Student: This site mixes greasy side chains with histidines, a tyrosine and an arginine. How does a nanobody cover the nonpolar parts without stranding polar groups? The target is a nuclear transport factor 2 family protein from Actinomycetes.

Target: MKGASPPTSAASQHLLGNHRVEVSGDRARSLTYARVHHQGAGPFAGRSYECLGEYDDHWARTPAGWLLTSRVFAMTMSIGDVGVLQPG

Starting nanobody: QVQLQESGGGLVQAGGSLRLSCAASGTPIGLKNVGWYRQAPGKEREFVATIDFLGMPIYADSVKGRFTISRDNAKNTVYLQMNSLKPEDTAVYYCAVSEGGEISLGGGWDYWGQGTQVTVSS

Predicted starting complex, target first:
């Protein structure tokens, strides 16, 4: 990010797993575990935000392929400072 | 008074690149779903990409591998890096924001920008 203010988050990592998919005709549901870590930058250097949960996604079949129609992240745990995700 | 302002569009030859920006005011985009849509003349508006508050992207199949959505929370701005552009990518590109405490990509988007024109010549 050259020539701009530094971001409030320096790095992030998404660990996804255990994909489960149910297809019923033109609809589908997928469930995906996620562990998401954000490391702070700038005013949040030395702080982090981490959450664990599951993406619960719904899909519809179209001529162009499967289209995501909704996504809900069902958080089970969070640790740290959500301020890392806020604007500076 | 949420406002979204797209910029970065223009004319580019096939195979070229552009980066679109969506600068938001009146709402923090780091806690919301932000999406890009596009509309070519005579066609319905179509989904391009979205990024959730955790930074997880979703792409339409037609752009996957060529476009990258990203977010700069410090600037309250979302970007769409468009590489390997094709004439079929020609459209007005709109950004949109959905309100909520849980992330939902379905239903209506609450706020839309005015759009930025992207034209890809062959």
């Amino acid at each position: 990010m050259k020539g701009a203010s530094p971001p409030t988050s320096a790095a992030s990592q998404h660990l996804l797993g255990n994909h489960r998919v149910e297809v019923s005709g033109d609809r589908a549901r997928s469930l995906t575990y996620a562990r998401v870590h954000h490391q702070g930058a700038g005013p949040f250097a030395g702080r982090s935000y981490e959450c664990l949960g599951e993406y619960d996604d719904h899909w519809a079949r179209t001529p162009a392929g499967w289209l995501l129609t909704s996504r809900v992240f069902a958080m089970t745990m969070s640790i740290g400072d959500v301020g890392v995700l806020q604007p500076g | 008074q949420v406002q979204l302002q797209e910029s970065g569009g223009g004319l580019v030859q096939a195979g070229g690149s552009l980066r679109l920006s969506c600068a938001a005011s009146g709402t923090p985009i780091g806690l919301k779903n932000v999406g890009w849509y596009r509309q070519a003349p005579g066609k319905e508006r179509e989904f391009v990409a979205t990024i959730d508050f955790l930074g997880m992207p979703i792409y339409a199949d037609s752009v996957k591998g060529r476009f990258t959505i990203s977010r700069d929370n410090a600037k309250n701005t979302v970007y769409l890096q468009m590489n390997s552009l094709k004439p079929e990518d020609t459209a007005v590109y709109y950004c949109a924001v959905s309100e909520g405490g849980e992330i939902s990509l379905g239903g209506g988007w609450d706020y839309w920008g005015q759009g930025t024109q992207v034209t890809v010549s062959s």

Tutor: Through close fit and well-placed hydrogen bonds. All structures and binding outcomes here are computed, not measured. Numbering is sequential along each chain, with no antibody scheme.

Student: The binder's Asp52, in CDR2, hydrogen-bonds to target Tyr55, and its Ile103, in CDR3, grazes target Arg71. Is D52N with I103L favourable?

Tutor: No, it is predicted to be unfavourable, and no reliable pose emerges. Losing the charge may weaken the tyrosine bond, but either mutation could be responsible.

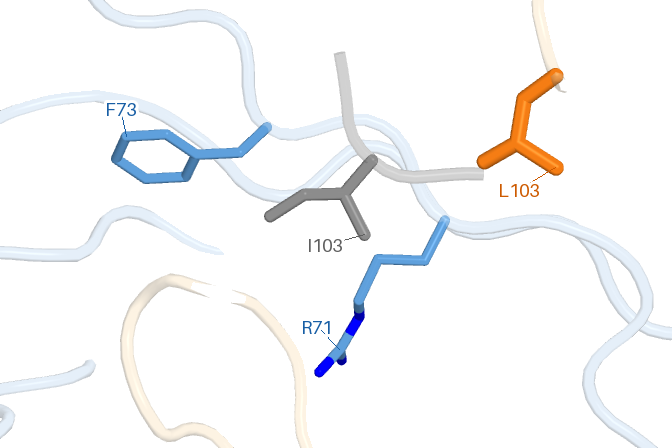
I103L, laid onto the earlier pose near Arg71 and Phe73, with the old side chain gray, the new orange and target residues blue. In every panel, a dashed line is a polar contact in that particular model; a bond that most other predictions lack is treated as absent in the text.

Student: The binder's Leu54, in CDR2, nestles against target Val36, Cys51 and Phe73, while its backbone hydrogen-bonds to His14 and His38. Would L54I with I103E bind any differently?

Tutor: Yes, more weakly, by prediction. The pose is uncertain. Isoleucine branches nearer the backbone and may fit poorly, though the new glutamate could also matter.

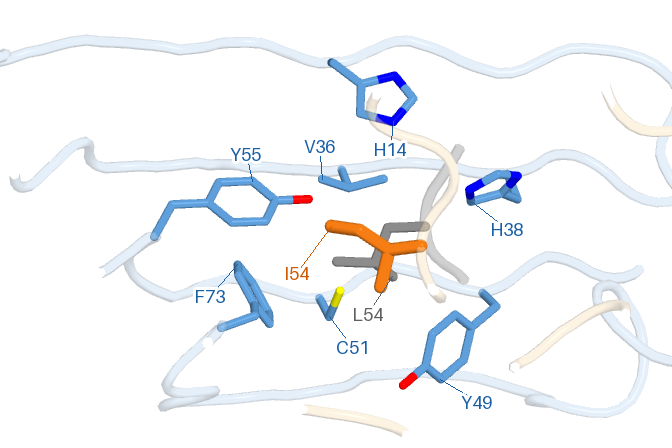
L54I, laid onto the earlier pose among target Val36, Cys51 and Phe73.

Student: Is L54Y alone, in that same pocket, expected to enhance or reduce affinity?

Tutor: Expected to reduce it, with no dependable pose. Tyrosine is probably too large or too polar there.

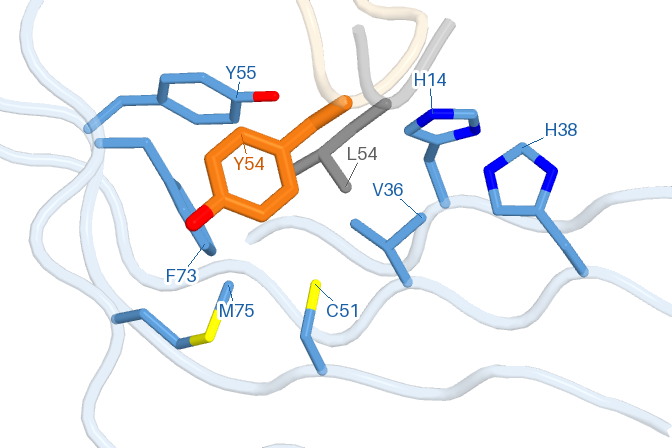
L54Y, laid onto the earlier pose near target His14, Val36 and Phe73.

Student: The binder's Phe53 rests on target Met75, and its Gly106 has no steady contact. How would you classify binding with F53N and G106S?

Tutor: As decreased, computationally. The binder's placement becomes unclear. Losing a nonpolar ring or restricting CDR3 could each account for it.

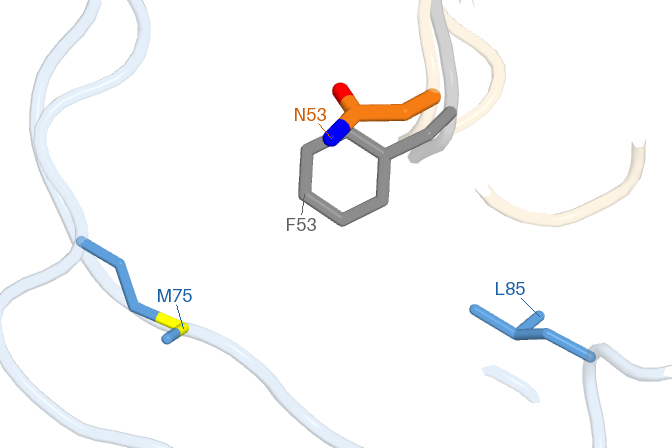
F53N, with target Met75 and Leu85.

Student: The binder's Ile58, in CDR2, lies against target Leu68 and Arg71. With only I58T, would binding remain the same?

Tutor: Yes, about the same in the prediction. The pose is unreliable, though, so this is weak evidence that threonine fits. The starting design remains the running best.

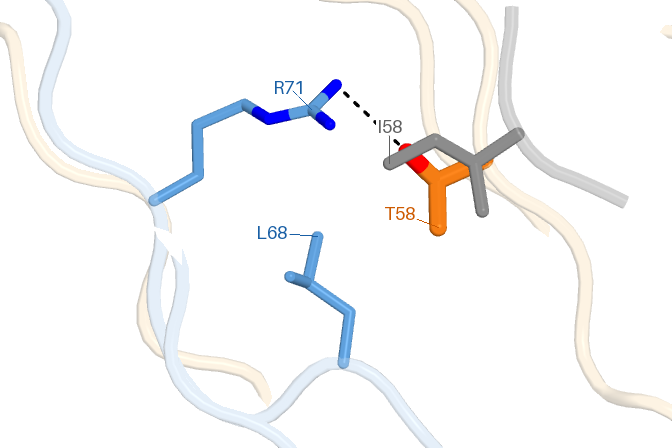
I58T, with target Leu68 and Arg71.

Student: What happens to affinity when D52W replaces the aspartate bonded to target Tyr55?

Tutor: Predicted affinity falls, and no clear pose forms. The bulky indole probably cannot reproduce the carboxylate's hydrogen bond.

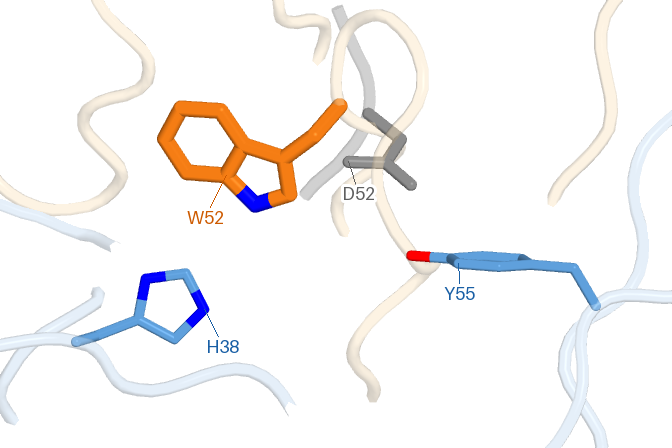
D52W, with target His38 and Tyr55.

Student: The binder's Gly101 and Gly108, in CDR3, make no steady target contact. Is G101N with G108A favourable?

Tutor: Yes, it is predicted to be favourable and becomes the running best. Asn101 brushes target Arg71, Val72 and Phe73, while Ala108 still has no steady partner. Such light contacts explain little; replacing glycines may steady the loop.

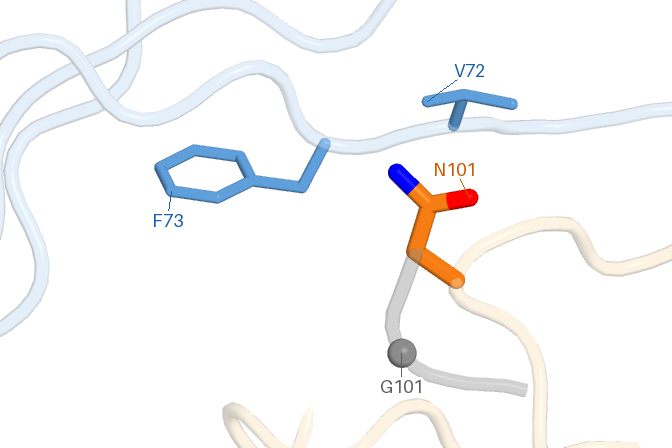
G101N, with target Val72 and Phe73.

Student: The binder's Gly30, in CDR1, skims target Leu85. Would G30P bind any differently?

Tutor: No, essentially no differently in the model, so it is not kept. Proline meets target Leu85, Gln86 and Pro87, but the binder's framework Asn73 stops leaning on Leu85. Gain and loss may cancel.

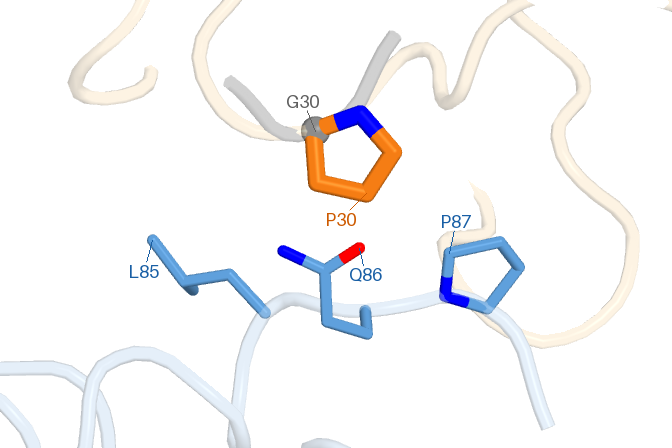
G30P, with target Leu85, Gln86 and Pro87.

Student: L54F changes the pocket leucine, and S104Y a CDR3 serine that grazes target Thr69 and Ser70. Is the pair expected to enhance or reduce affinity?

Tutor: Expected to reduce it sharply, leaving the pose unresolved. As with tyrosine at 54, a ring may crowd the pocket, though Tyr104 could contribute.

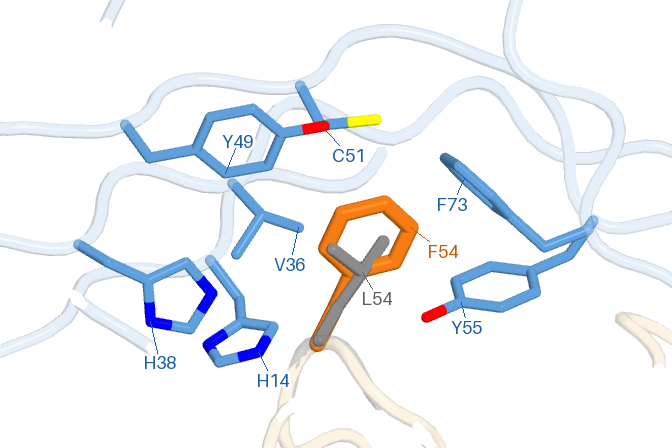
L54F, with target Val36, Cys51 and Phe73.

Student: D52V changes the partner of target Tyr55, and G55R a CDR2 glycine just touching target His14. How would you classify binding?

Tutor: As greatly decreased in the prediction, with no trustworthy pose. Valine's side chain cannot hydrogen-bond, a plausible cause, but the arginine's share is unknown.

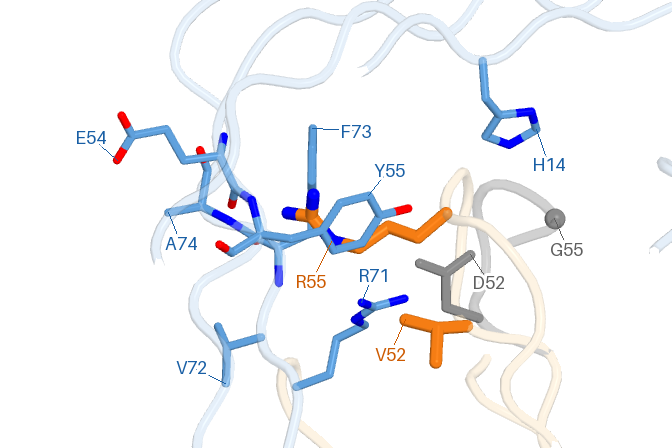
G55R and D52V, laid onto the earlier pose near target His14 and Tyr55.

Student: I58L changes the residue against target Leu68 and Arg71, and S104D the serine near Thr69 and Ser70. Would binding remain the same?

Tutor: No, it is predicted to increase, giving a new running best. Leu58 keeps both partners, Asp104 only brushes Thr69, and the binder's Asn76 loses target Pro87. These contacts do not explain the gain.

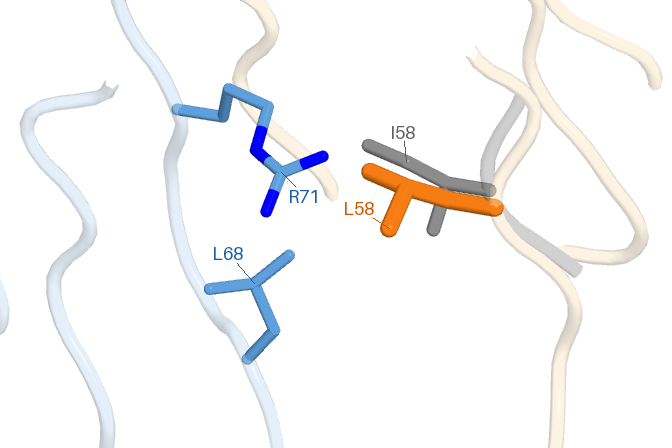
I58L, with target Leu68 and Arg71.

Student: What happens to affinity with G55F alone, at the glycine beside target His14?

Tutor: Predicted affinity rises greatly, and this becomes the running best. The ring settles against target His38. The binder's Leu31 also gains target Val82, and its Asn73 gains Pro87. Phenylalanine likely covers surface that glycine leaves bare, and may help seat neighbouring loops.

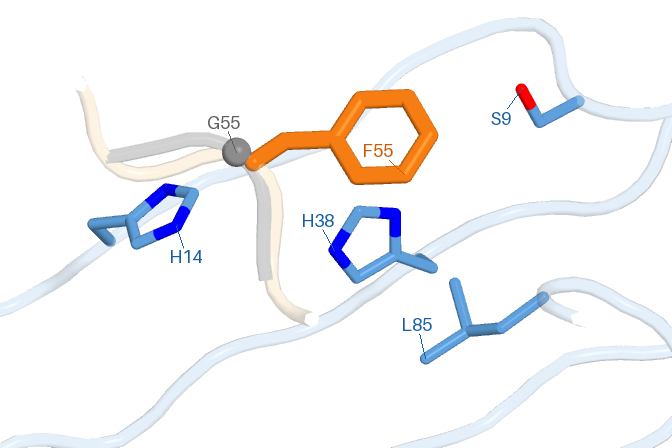
G55F, with target Ser9, His14, His38 and Leu85.

Student: L54D changes the pocket leucine, and F55Q the ring on target His38. Is that favourable?

Tutor: No, it is predicted to be strongly unfavourable, without a credible pose. Burying a charge among nonpolar residues is probably costly, and the ring disappears too.

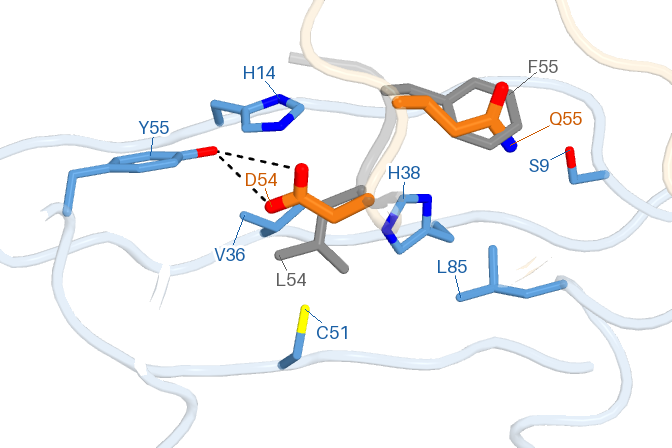
L54D and F55Q, with target His14, Val36, His38 and Cys51.

Student: The binder's Leu105, in CDR3, contacts target Leu68 and Thr69 and bonds backbone to backbone with Thr69. Would L105T, with F55R beside target His38, bind any differently?

Tutor: Yes, more weakly in the model. Arg55 still meets His38. Thr105 keeps the Leu68 contact and Thr69 bond, adding a hydrogen bond to Leu68's backbone. Target Arg71 trades the binder's Leu58 for Ile103, and the binder's Asn73 regains Leu85. Either polar replacement may serve less well than its nonpolar predecessor.

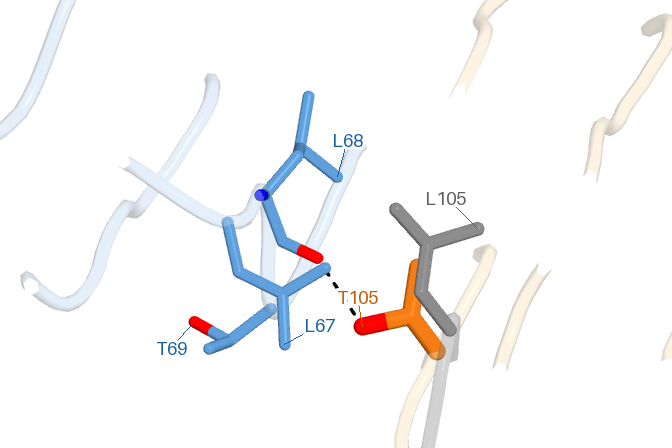
L105T, with target Leu67, Leu68 and Thr69.

Student: F55G removes the ring on target His38, and N101F replaces the asparagine brushing target Arg71, Val72 and Phe73. Is this expected to enhance or reduce affinity?

Tutor: Expected to reduce it greatly. Gly55 merely grazes target His14, and Phe101 touches as lightly as asparagine. The binder's Leu31, Leu58 and Asn73 lose target Val82, Arg71 and Pro87, respectively. Given the earlier G55F result, the missing ring is the likely cause.

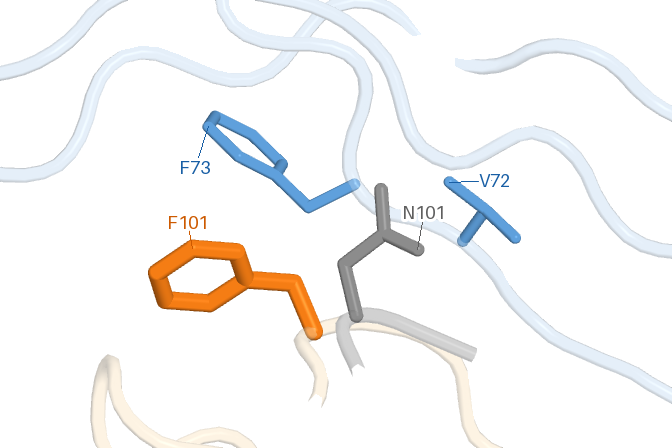
N101F, with target Val72 and Phe73.

Student: L58I restores isoleucine against target Leu68 and Arg71. How would you classify binding?

Tutor: As essentially unchanged, computationally, so leucine stays. Both contacts persist. The isomers seem interchangeable, suggesting that S104D supplied the earlier gain, though it is never tested alone.

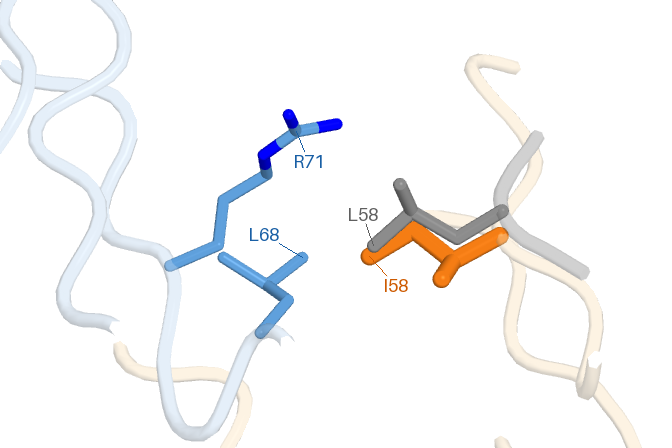
L58I, with target Leu68 and Arg71.

Student: P28R replaces a CDR1 proline grazing target Gln86, and F55Y adds a hydroxyl to the ring on target His38. Would binding remain the same?

Tutor: Yes, about the same by prediction, so neither is kept. Arg28 skims target Pro87, Tyr55 of the binder touches His38 and Leu85, and Asn101 hydrogen-bonds to the backbone of target Phe73. Either ring seems acceptable, and extra contacts need not add strength.

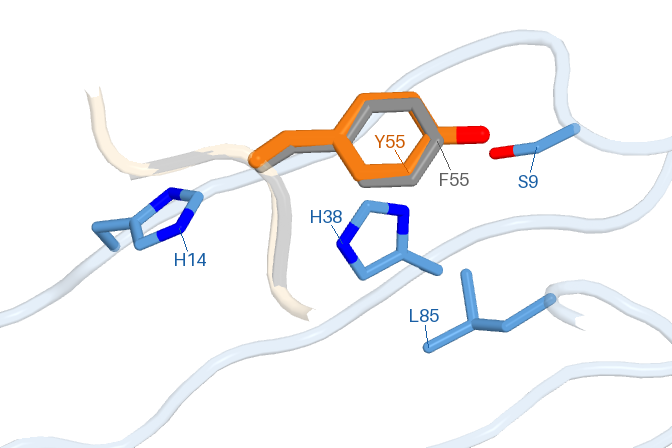
F55Y, with target His14, His38 and Leu85.

Student: The binder's Phe53 now rests on target Phe73, and its Leu105 on Leu68 and Thr69. What happens to affinity with F53I and L105E?

Tutor: Predicted affinity falls steeply, and the pose becomes doubtful. Losing ring-to-ring contact or putting a charge beside Leu68 could each be responsible.

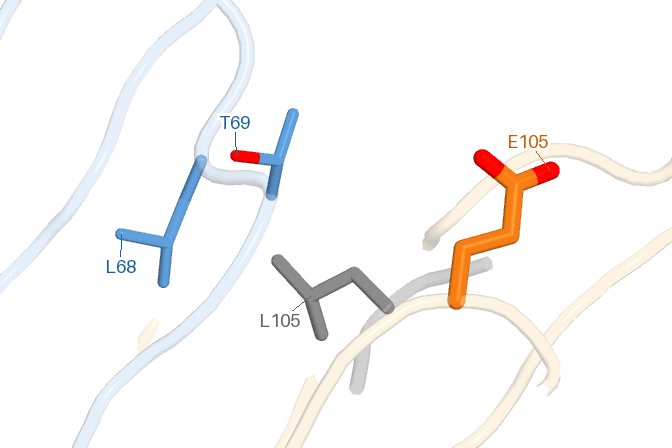
L105E, with target Leu68 and Thr69.

Student: Which design is best overall?

Tutor: The one carrying G55F, I58L, G101N, S104D and G108A. It is predicted to bind far better than the start, with moderate confidence in its interface.

Final nanobody: QVQLQESGGGLVQAGGSLRLSCAASGTPIGLKNVGWYRQAPGKEREFVATIDFLFMPLYADSVKGRFTISRDNAKNTVYLQMNSLKPEDTAVYYCAVSEGNEIDLGGAWDYWGQGTQVTVSS

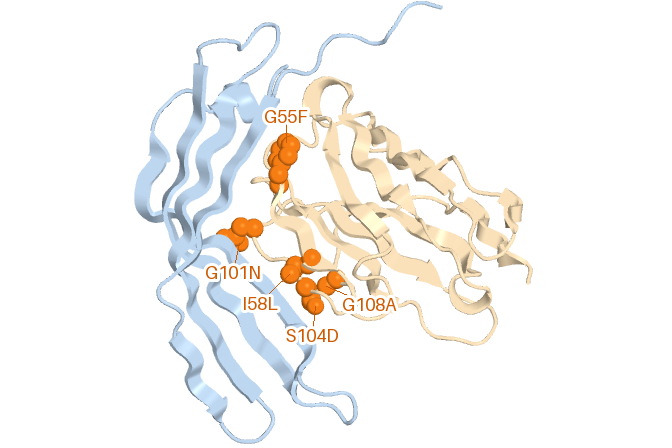
The final complex, with the target pale blue, the binder pale orange and the changed side chains as orange spheres.

Student: So what does this target want from a binder?

Tutor: The predictions favour a closely fitted CDR2: Asp52 bonded to target Tyr55, Leu54 in the nonpolar pocket with its backbone bonded to target His14 and His38, and an aromatic at binder position 55 against His38. Binder Phe53 covers target Phe73, and position 58 takes leucine or isoleucine. The untested binder Met56 rests on target His14, Leu16 and Tyr55.

In CDR3, binder Ile103 and Leu105 bond through their backbones to target Arg71 and Thr69. Asn101, Asp104 and Ala108 accompany predicted gains, for uncertain reasons. Binder Leu31 and Asn73 hold the target's stretch from Val82 to Pro87.

The predictions disfavour tryptophan at binder position 52, tyrosine at 54 and glycine at 55. Every other replacement tried at 52, 53, 54 or 105 also fares worse, though always alongside a second mutation, so keeping those residues is the cautious choice.